Our target was a protein from Micromonospora that contains a recombinase zinc beta ribbon domain, and the chain we used may be just one domain of it.

The target sequence: MNEDDTGLWLLTDLARCTTCEQYLQPYAAAPCRRFYVCFCHEGLYDAQHLEALVVGFAAAYDRRTATTRPLITYQRWQESTRADLRQHLIRLVEQALVHGPESVELRWTHSGTSVLANQG

The starting design, a 92-residue minibinder: GAEELRRRKERLADRFNGNFRRILEIRGLSLREDGTIPPDSPVQRRLAHLQSSMNIIVEDFEATSDPDRRRLVLELMRGVNRSIAPVLREAQ

Predicted starting complex, target first:
């Protein structure tokens, strides 16, 4: 995927399969149906769901660890364009290790710590 | 050609359906009226995910005639089949 795109695929080069350790690849199955896929071991991960999970936990981390600039002034993640969201994710998330369709471990760029994000 | 790609798709779908049905048999699992698996246990949730993935991938195969796209879709079908095989082995 070209990095100059609108940011339609938020998790390119961030989301990895925990089994084979390869980056998940974007797969557009039909109009408005987007998935991240692992060719080695897994089926399809709904892209909107996975993206929402990662964005939600990243936004919570950003609020908890924000400095006075610029992360504090940009606390309304839901109002960002997808390109802005992509930039925020790249700054905060080193890797998103996908354990299953509703389970992602986020490793942060700042501290090297991680959090297991589950649907719950 | 195109007929070879279709035959490969049908073999991969049949293999998945066979493995899926066999797991249901061994574990005594039932489907809902709409053909889905109740999400009662981790194995049922895994099977539901694999079934949904295969259905989406097969639909994509049928929606395209581009042979390069079809080869990609066949690789995805192989991946889903690799994923269901250990579920069958564990059930046995």
């Amino acid at each position: 995927m070209n990095e100059d795109d609108t940011g339609l695929w938020l998790l390119t080069d961030l989301a990895r399969c925990t089994t084979c350790e390869q980056y998940l690849q974007p797969y557009a199955a039909a109009p408005c149906r987007r998935f991240y896929v692992c060719f080695c071991h897994e089926g399809l991960y709904d892209a909107q769901h996975l993206e929402a999970l990662v964005v939600g936990f990243a936004a919570a981390y950003d609020r908890r660890t924000a400095t006075t600039r610029p992360l504090i002034t940009y606390q309304r993640w839901q109002e960002s364009t997808r390109a802005d969201l992509r930039q925020h994710l790249i700054r905060l998330v080193e890797q998103a290790l996908v354990h299953g369709p509703e389970s992602v471990e986020l490793r942060w760029t700042h501290s090297g710590t991680s959090v297991l994000a589950n649907q719950g | 050609g195109a007929e070879e790609l279709r035959r490969r798709k049908e073999r991969l779908a049949d293999r998945f359906n066979g493995n899926f049905r066999r797991i249901l048999e061994i574990r005594g699992l039932s489907l809902r009226e709409d053909g889905t698996i109740p999400p009662d246990s981790p194995v049922q949730r895994r099977l539901a995910h694999l079934q949904s993935s295969m259905n989406i991938i097969v639909e994509d195969f049928e929606a395209t005639s581009d042979p390069d796209r079809r080869r990609l879709v066949l690789e995805l079908m192989r991946g889903v089949n690799r994923s269901i095989a250990p579920v069958l082995r564990e059930a046995q």

The site on the target combined strand residues, including Y27, R33, F35 and V37, with a loop running from C38 to Y45 and the nearby P101. The binder faced it with helices 2 and 3. None of these binders was ever made or assayed, so every structure and outcome here is a computed prediction. At each step, a script mutated the running best, which changed only when a variant beat it.

The first step was H49F, in helix 2, and as I read the prediction, it was a large gain for binding. The histidine had rested against the target's G43, Y45 and P101 and hydrogen-bonded to the backbone of L44. Phenylalanine gave up that bond but kept the other contacts and also lay against L44. I inferred that this patch valued a broad, nonpolar face more than the hydrogen bond. This variant became the running best.

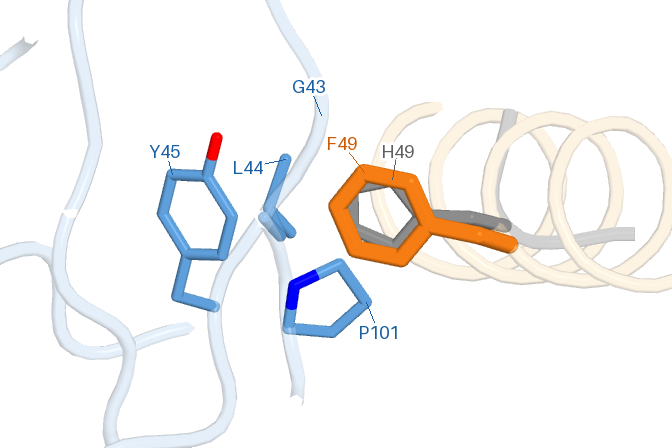
H49F, with the old side chain in gray, the new one in orange, and the target's G43, L44, Y45 and P101 in blue. Here and below, any dashes link polar atoms that lie close in one sampled model; the discussion ignores those that don't recur across predictions.

Next came S53W+R82I+S83Y, which was expected to weaken the complex greatly. In helix 2, S53 had hydrogen-bonded to the backbone of the target's L44, while R82 and S83 in helix 3 had bonded to the loop backbone at F39, C40 and E42. With all three replaced by bulky or greasy side chains, the binder could not be placed reliably, and no single mutation could be blamed.

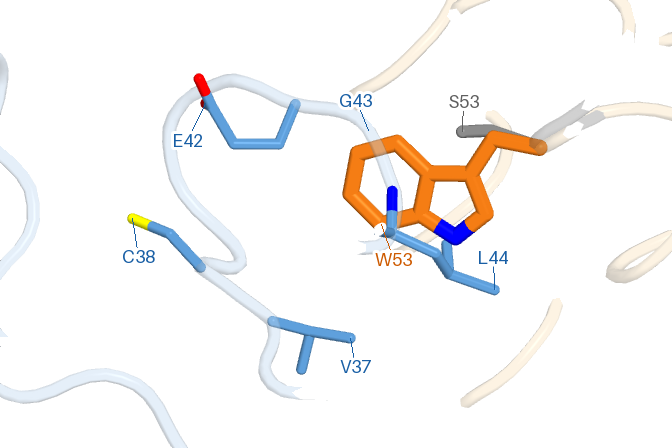
S53W, with the variant laid onto the earlier design's pose, beside the target's V37, C38, E42, G43 and L44.

Then came E75R in helix 3, and per the model, it probably enhanced recognition of the target. Both glutamate and arginine lay against the target's F39, but the binder's L72 now also reached target Y27, and its R82 leaned on target C40. Arginine can interact favorably with an aromatic ring, and its charge may have suited a loop carrying E42. R75 was carried forward.

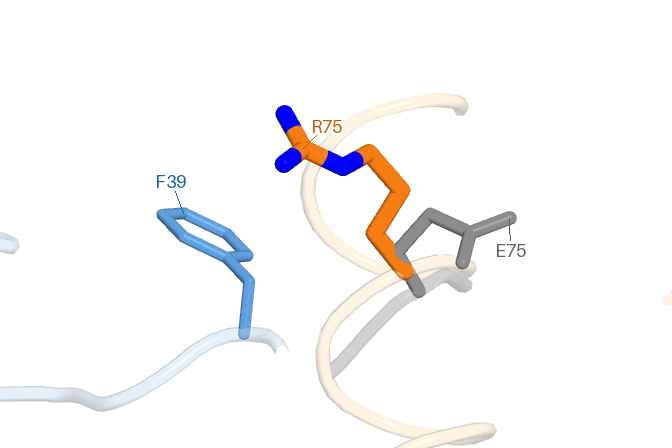
E75R next to the target's F39.

S53F, in the following step, was predicted to make the binder hold the target far worse. The serine had nestled against the target's G43 and L44, and with phenylalanine there, no dependable arrangement emerged. A ring probably had no room so close to the loop, and it could not replace the hydroxyl's hydrogen bond.

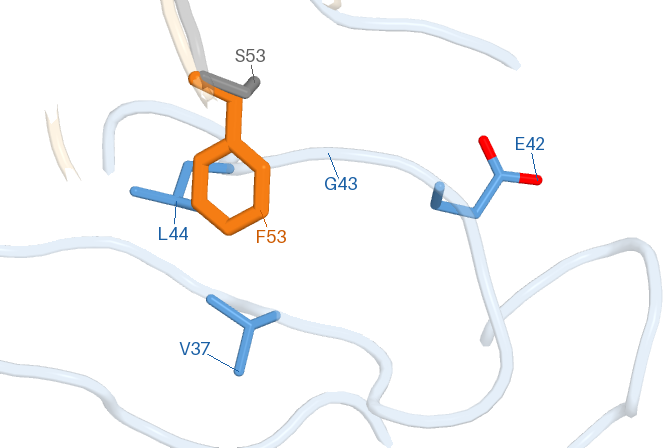
S53F, with the variant laid onto the earlier design's pose, near the target's V37, E42, G43 and L44.

The computed verdict on R46E, in helix 2, was reduced binding. The arginine had formed a salt bridge with the target's E42, whereas glutamate made no lasting contact. Reversing the charge presumably traded attraction for repulsion.

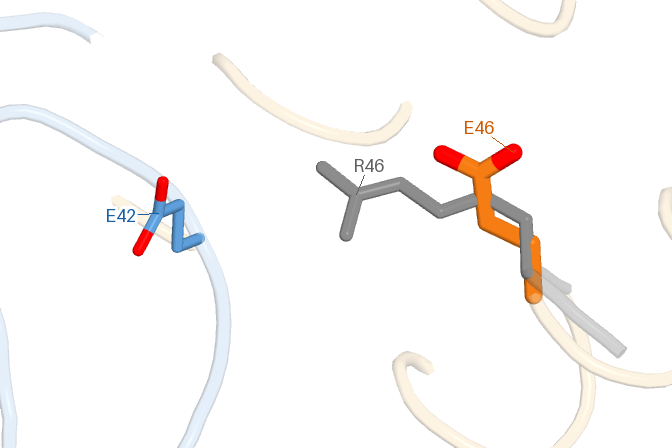
R46E and the target's E42.

Then there was F49R+L76K+S83V, which I read as a large predicted loss for binding. R49 formed a salt bridge with the target's E42 and still touched P101, but let go of G43, L44 and Y45. In helix 3, L76 had rested on the target's Y27, V37 and F39, while lysine reached only Y27. V83 touched target H41 and E42 but lacked serine's hydrogen bond. Placing charges on two largely nonpolar patches was a plausible cause, though the effects could not be separated.

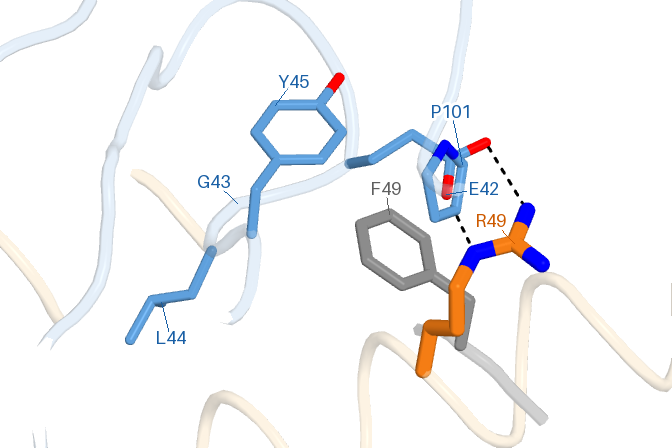
F49R with the target's E42, G43, L44, Y45 and P101.

The next combination, N19D+F49W+I57L, was expected to strengthen the complex. Tryptophan kept all of phenylalanine's contacts, extended to the target's E42, and restored the hydrogen bond to the L44 backbone, something its ring NH can supply. In helix 2, L57 kept isoleucine's contact with target L44 and added Y27. Position 19, in helix 1, had no steady contact before or after. The wider coverage offered a reasonable explanation, but no mutation could take the credit alone. All three entered the running best.

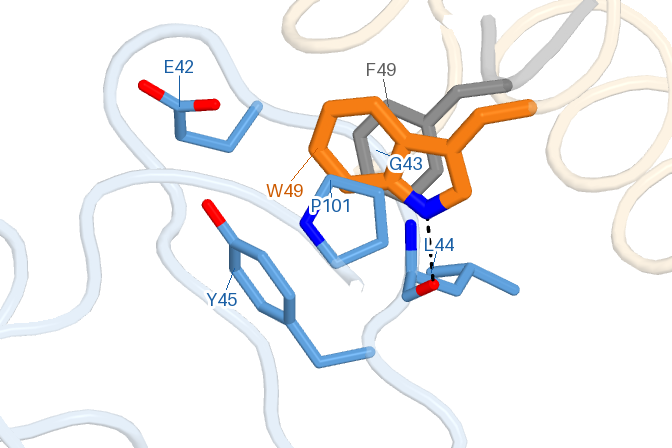
F49W against the target's E42, G43, L44, Y45 and P101.

Per the model, R45S in helix 2 probably impaired recognition severely. The arginine had only grazed G120, the target's last residue, and serine made no steady contact. Yet the binder shifted, and its R82 lost both the bond to the target's F39 backbone and the contact with H41. So faint an original contact did not explain an effect this large.

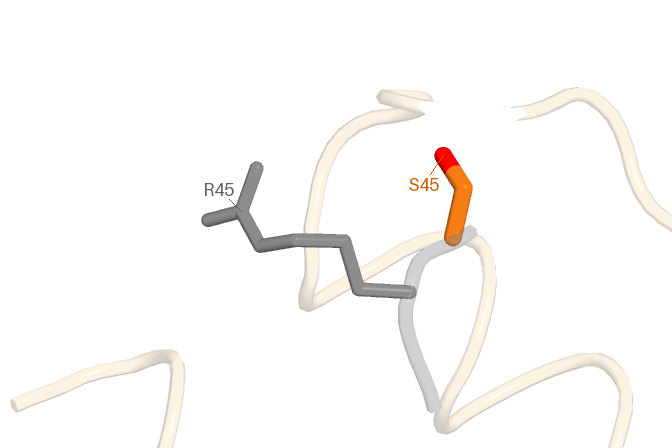
R45S, with the old binder laid onto the new pose and no target residue close enough to draw.

With L24A, the binder was predicted to bind about as well as before. Neither side chain at this helix 1 position made steady contact with the target, which fitted the result. The running best kept its leucine.

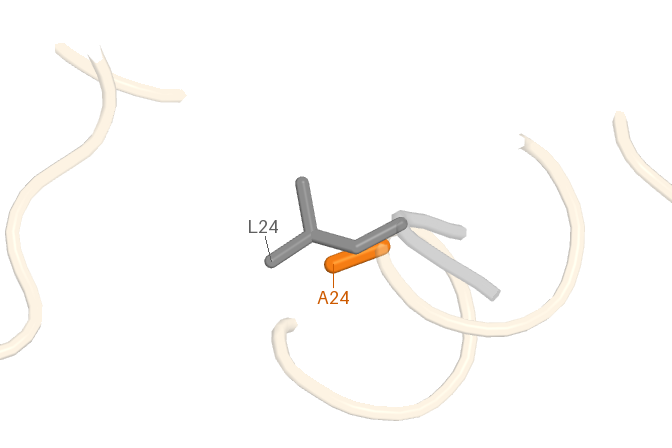
L24A, with no target residue near enough to be shown.

For I56T+D60S+L76I, the modelled verdict was sharply reduced binding. These helix 2 and helix 3 positions all faced the target's strands. I56 had touched R33, F35 and L44; D60 had hydrogen-bonded to Y27 and the A30 backbone; and L76 had covered Y27, V37 and F39. The variant found no trustworthy placement. Shortening two side chains and reshaping a third may have removed too much support at once.

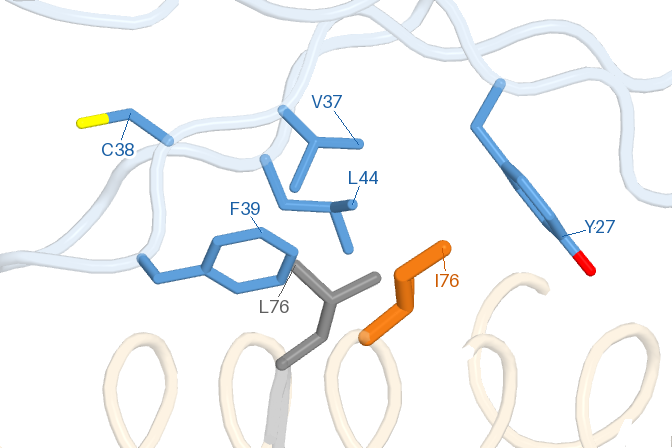
L76I among the target's Y27, V37, C38, F39 and L44.

S83D came next, and to my eye the prediction showed a large loss for binding. Serine had by now only brushed the target's H41 and E42. Aspartate pressed against both and hydrogen-bonded to the E42 backbone, but the binder's R46 lost its salt bridge to E42. An acid beside that glutamate probably cost more than the added contacts returned.

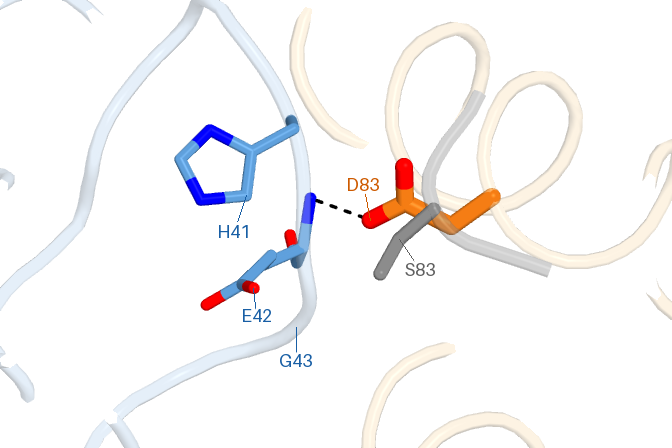
S83D beside the target's H41, E42 and G43.

W49Y+I56Y+L72T was expected to leave the complex much weaker. Y49 hydrogen-bonded to the backbone of the target's L44 and Y45 but no longer covered E42 and G43. Y56 gained a hydrogen bond to target R33 while losing L44, and T72, in helix 3, kept target F39 but lost Y27. The binder's S53 also lost its backbone bond. Taken together, the new polar contacts apparently failed to repay the lost packing.

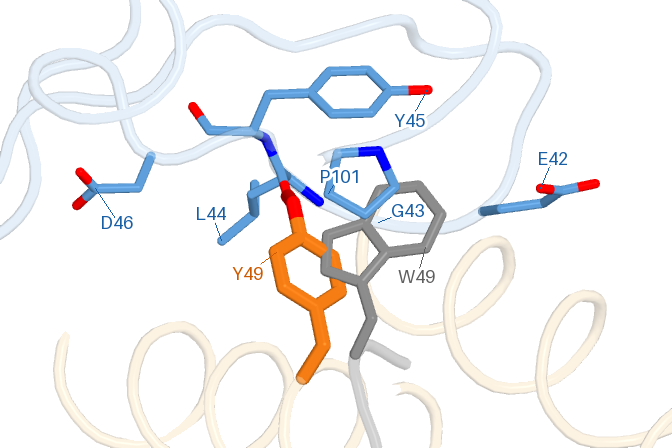
W49Y with the target's E42, G43, L44, Y45, D46 and P101.

The model suggested that L76P probably impaired recognition. Proline still touched the target's Y27 and F39 but fell short of V37. The binder's L72 lost both of those aromatic residues, and its R69 no longer lay against Y27. Since proline tends to distort helices, I suspected it had disturbed this whole stretch of helix 3.

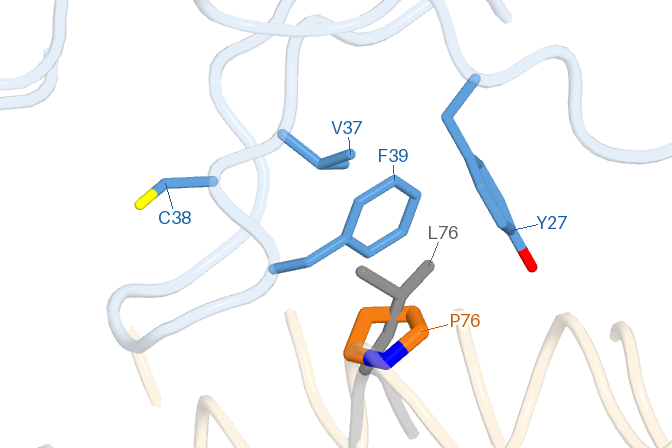
L76P near the target's Y27, V37, C38 and F39.

W49N was predicted to make the design a far poorer binder. Where tryptophan had spread from the target's E42 to Y45 and across to P101, asparagine merely skimmed P101. As a lone mutation, it supported the idea that this patch needed a large ring to cover it.

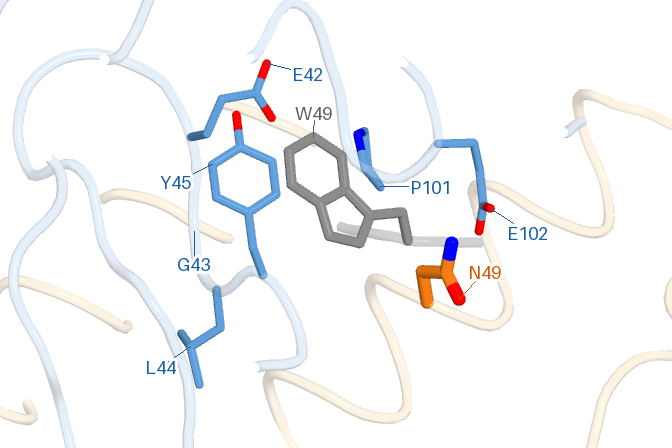
W49N with the target's E42, G43, L44, Y45, P101 and E102.

The computed verdict on G79Y, in helix 3, was greatly reduced binding. Glycine had made only glancing contact with the target's C40, H41 and E42, and with tyrosine the model could not settle on a complex. The absence of a side chain was probably what let the helix approach the loop.

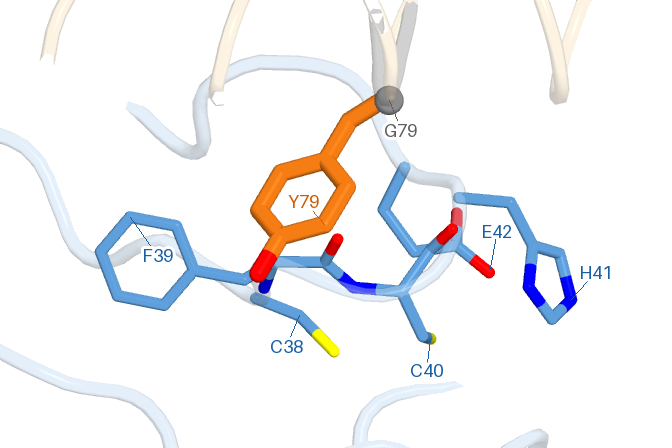
G79Y, with the variant laid onto the earlier design's pose, by the target's C38, F39, C40, H41 and E42.

Then came S53V, and as I saw it, this was a large predicted loss for binding. Valine is only modestly bigger than serine, yet no reliable placement against the target's G43 and L44 remained. Its branch may have crowded the loop, and like phenylalanine and tryptophan here, it lacked the hydroxyl that had bonded to the L44 backbone.

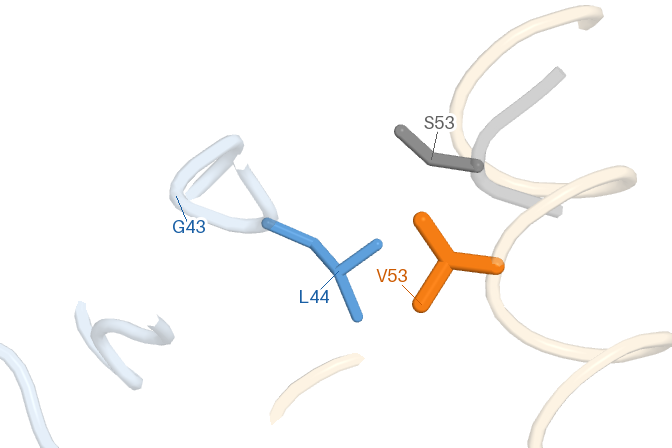
S53V next to the target's G43 and L44.

W49I+S53V+I56F was expected to weaken the complex drastically. It changed the helix 2 residues surrounding the target's L44, and the binder's position became uncertain. Because S53V had done that by itself, this step told us little about the other two mutations.

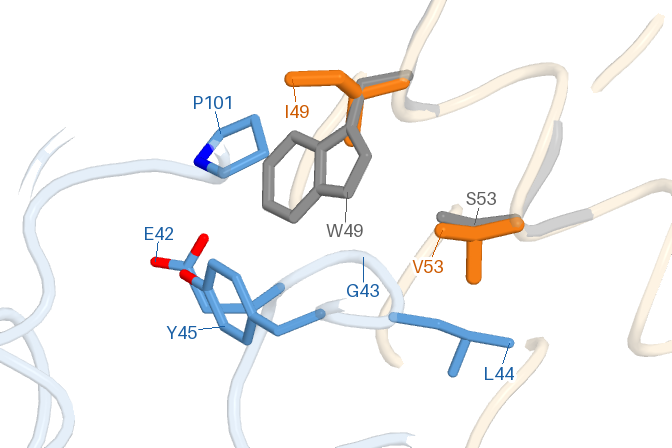
W49I and S53V, with the variant laid onto the earlier design's pose, near the target's E42, G43, L44, Y45 and P101.

Per the model, I56F+R75A+L76M probably impaired recognition badly. F56 kept isoleucine's contacts and added the target's A29, and M76 touched the same residues as leucine. However, A75 lost target F39, while the binder's L57 lost target Y27 and its D60 lost target A29. Removing the arginine may have mattered, as may crowding by the new ring, but this step could not distinguish them.

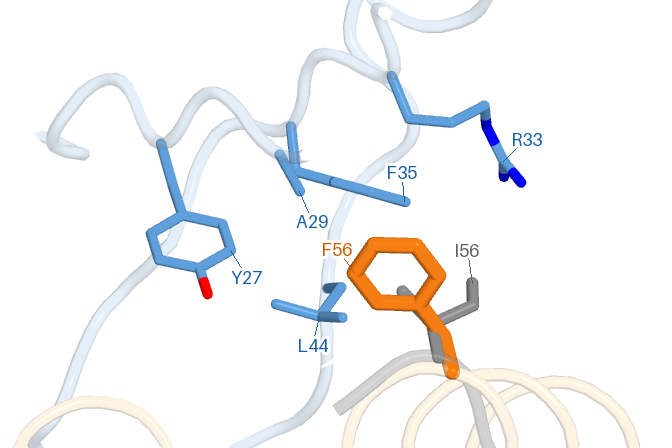
I56F among the target's Y27, A29, R33, F35 and L44.

That left the best design overall as the start plus N19D+H49W+I57L+E75R. It had a confidently modelled interface and was predicted to bind far better than the starting design.

Its sequence: GAEELRRRKERLADRFNGDFRRILEIRGLSLREDGTIPPDSPVQRRLAWLQSSMNILVEDFEATSDPDRRRLVLRLMRGVNRSIAPVLREAQ

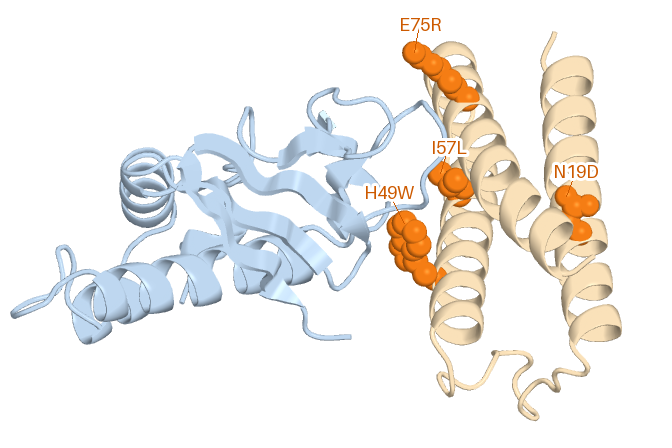
The whole final complex, with the target in pale blue, the binder in pale orange, and the side chains that differ from the start as orange spheres.

So what did this target want from a binder? The predictions favored a large aromatic residue at binder position 49, phenylalanine or tryptophan, covering the target's G43 to Y45 and P101. They favored serine at 53, bonded to the target's L44 backbone, and glycine at 79, close to the loop. Arginine was preferred at 46 for target E42, at 75 for target F39 and, for less clear reasons, at 45.

The best model also used the binder's aliphatic I56, L57, L72 and L76 to cover the target's Y27, F35, V37, F39 and L44, with polar anchors from its D60, R69 and R82. Most of those positions were changed only in combination, and R69 not at all, so their individual preferences remained less certain. The predictions argued against bulk at 53 or 79, a small polar residue at 49, proline at 76, and acids at 46 or 83, near the target's E42.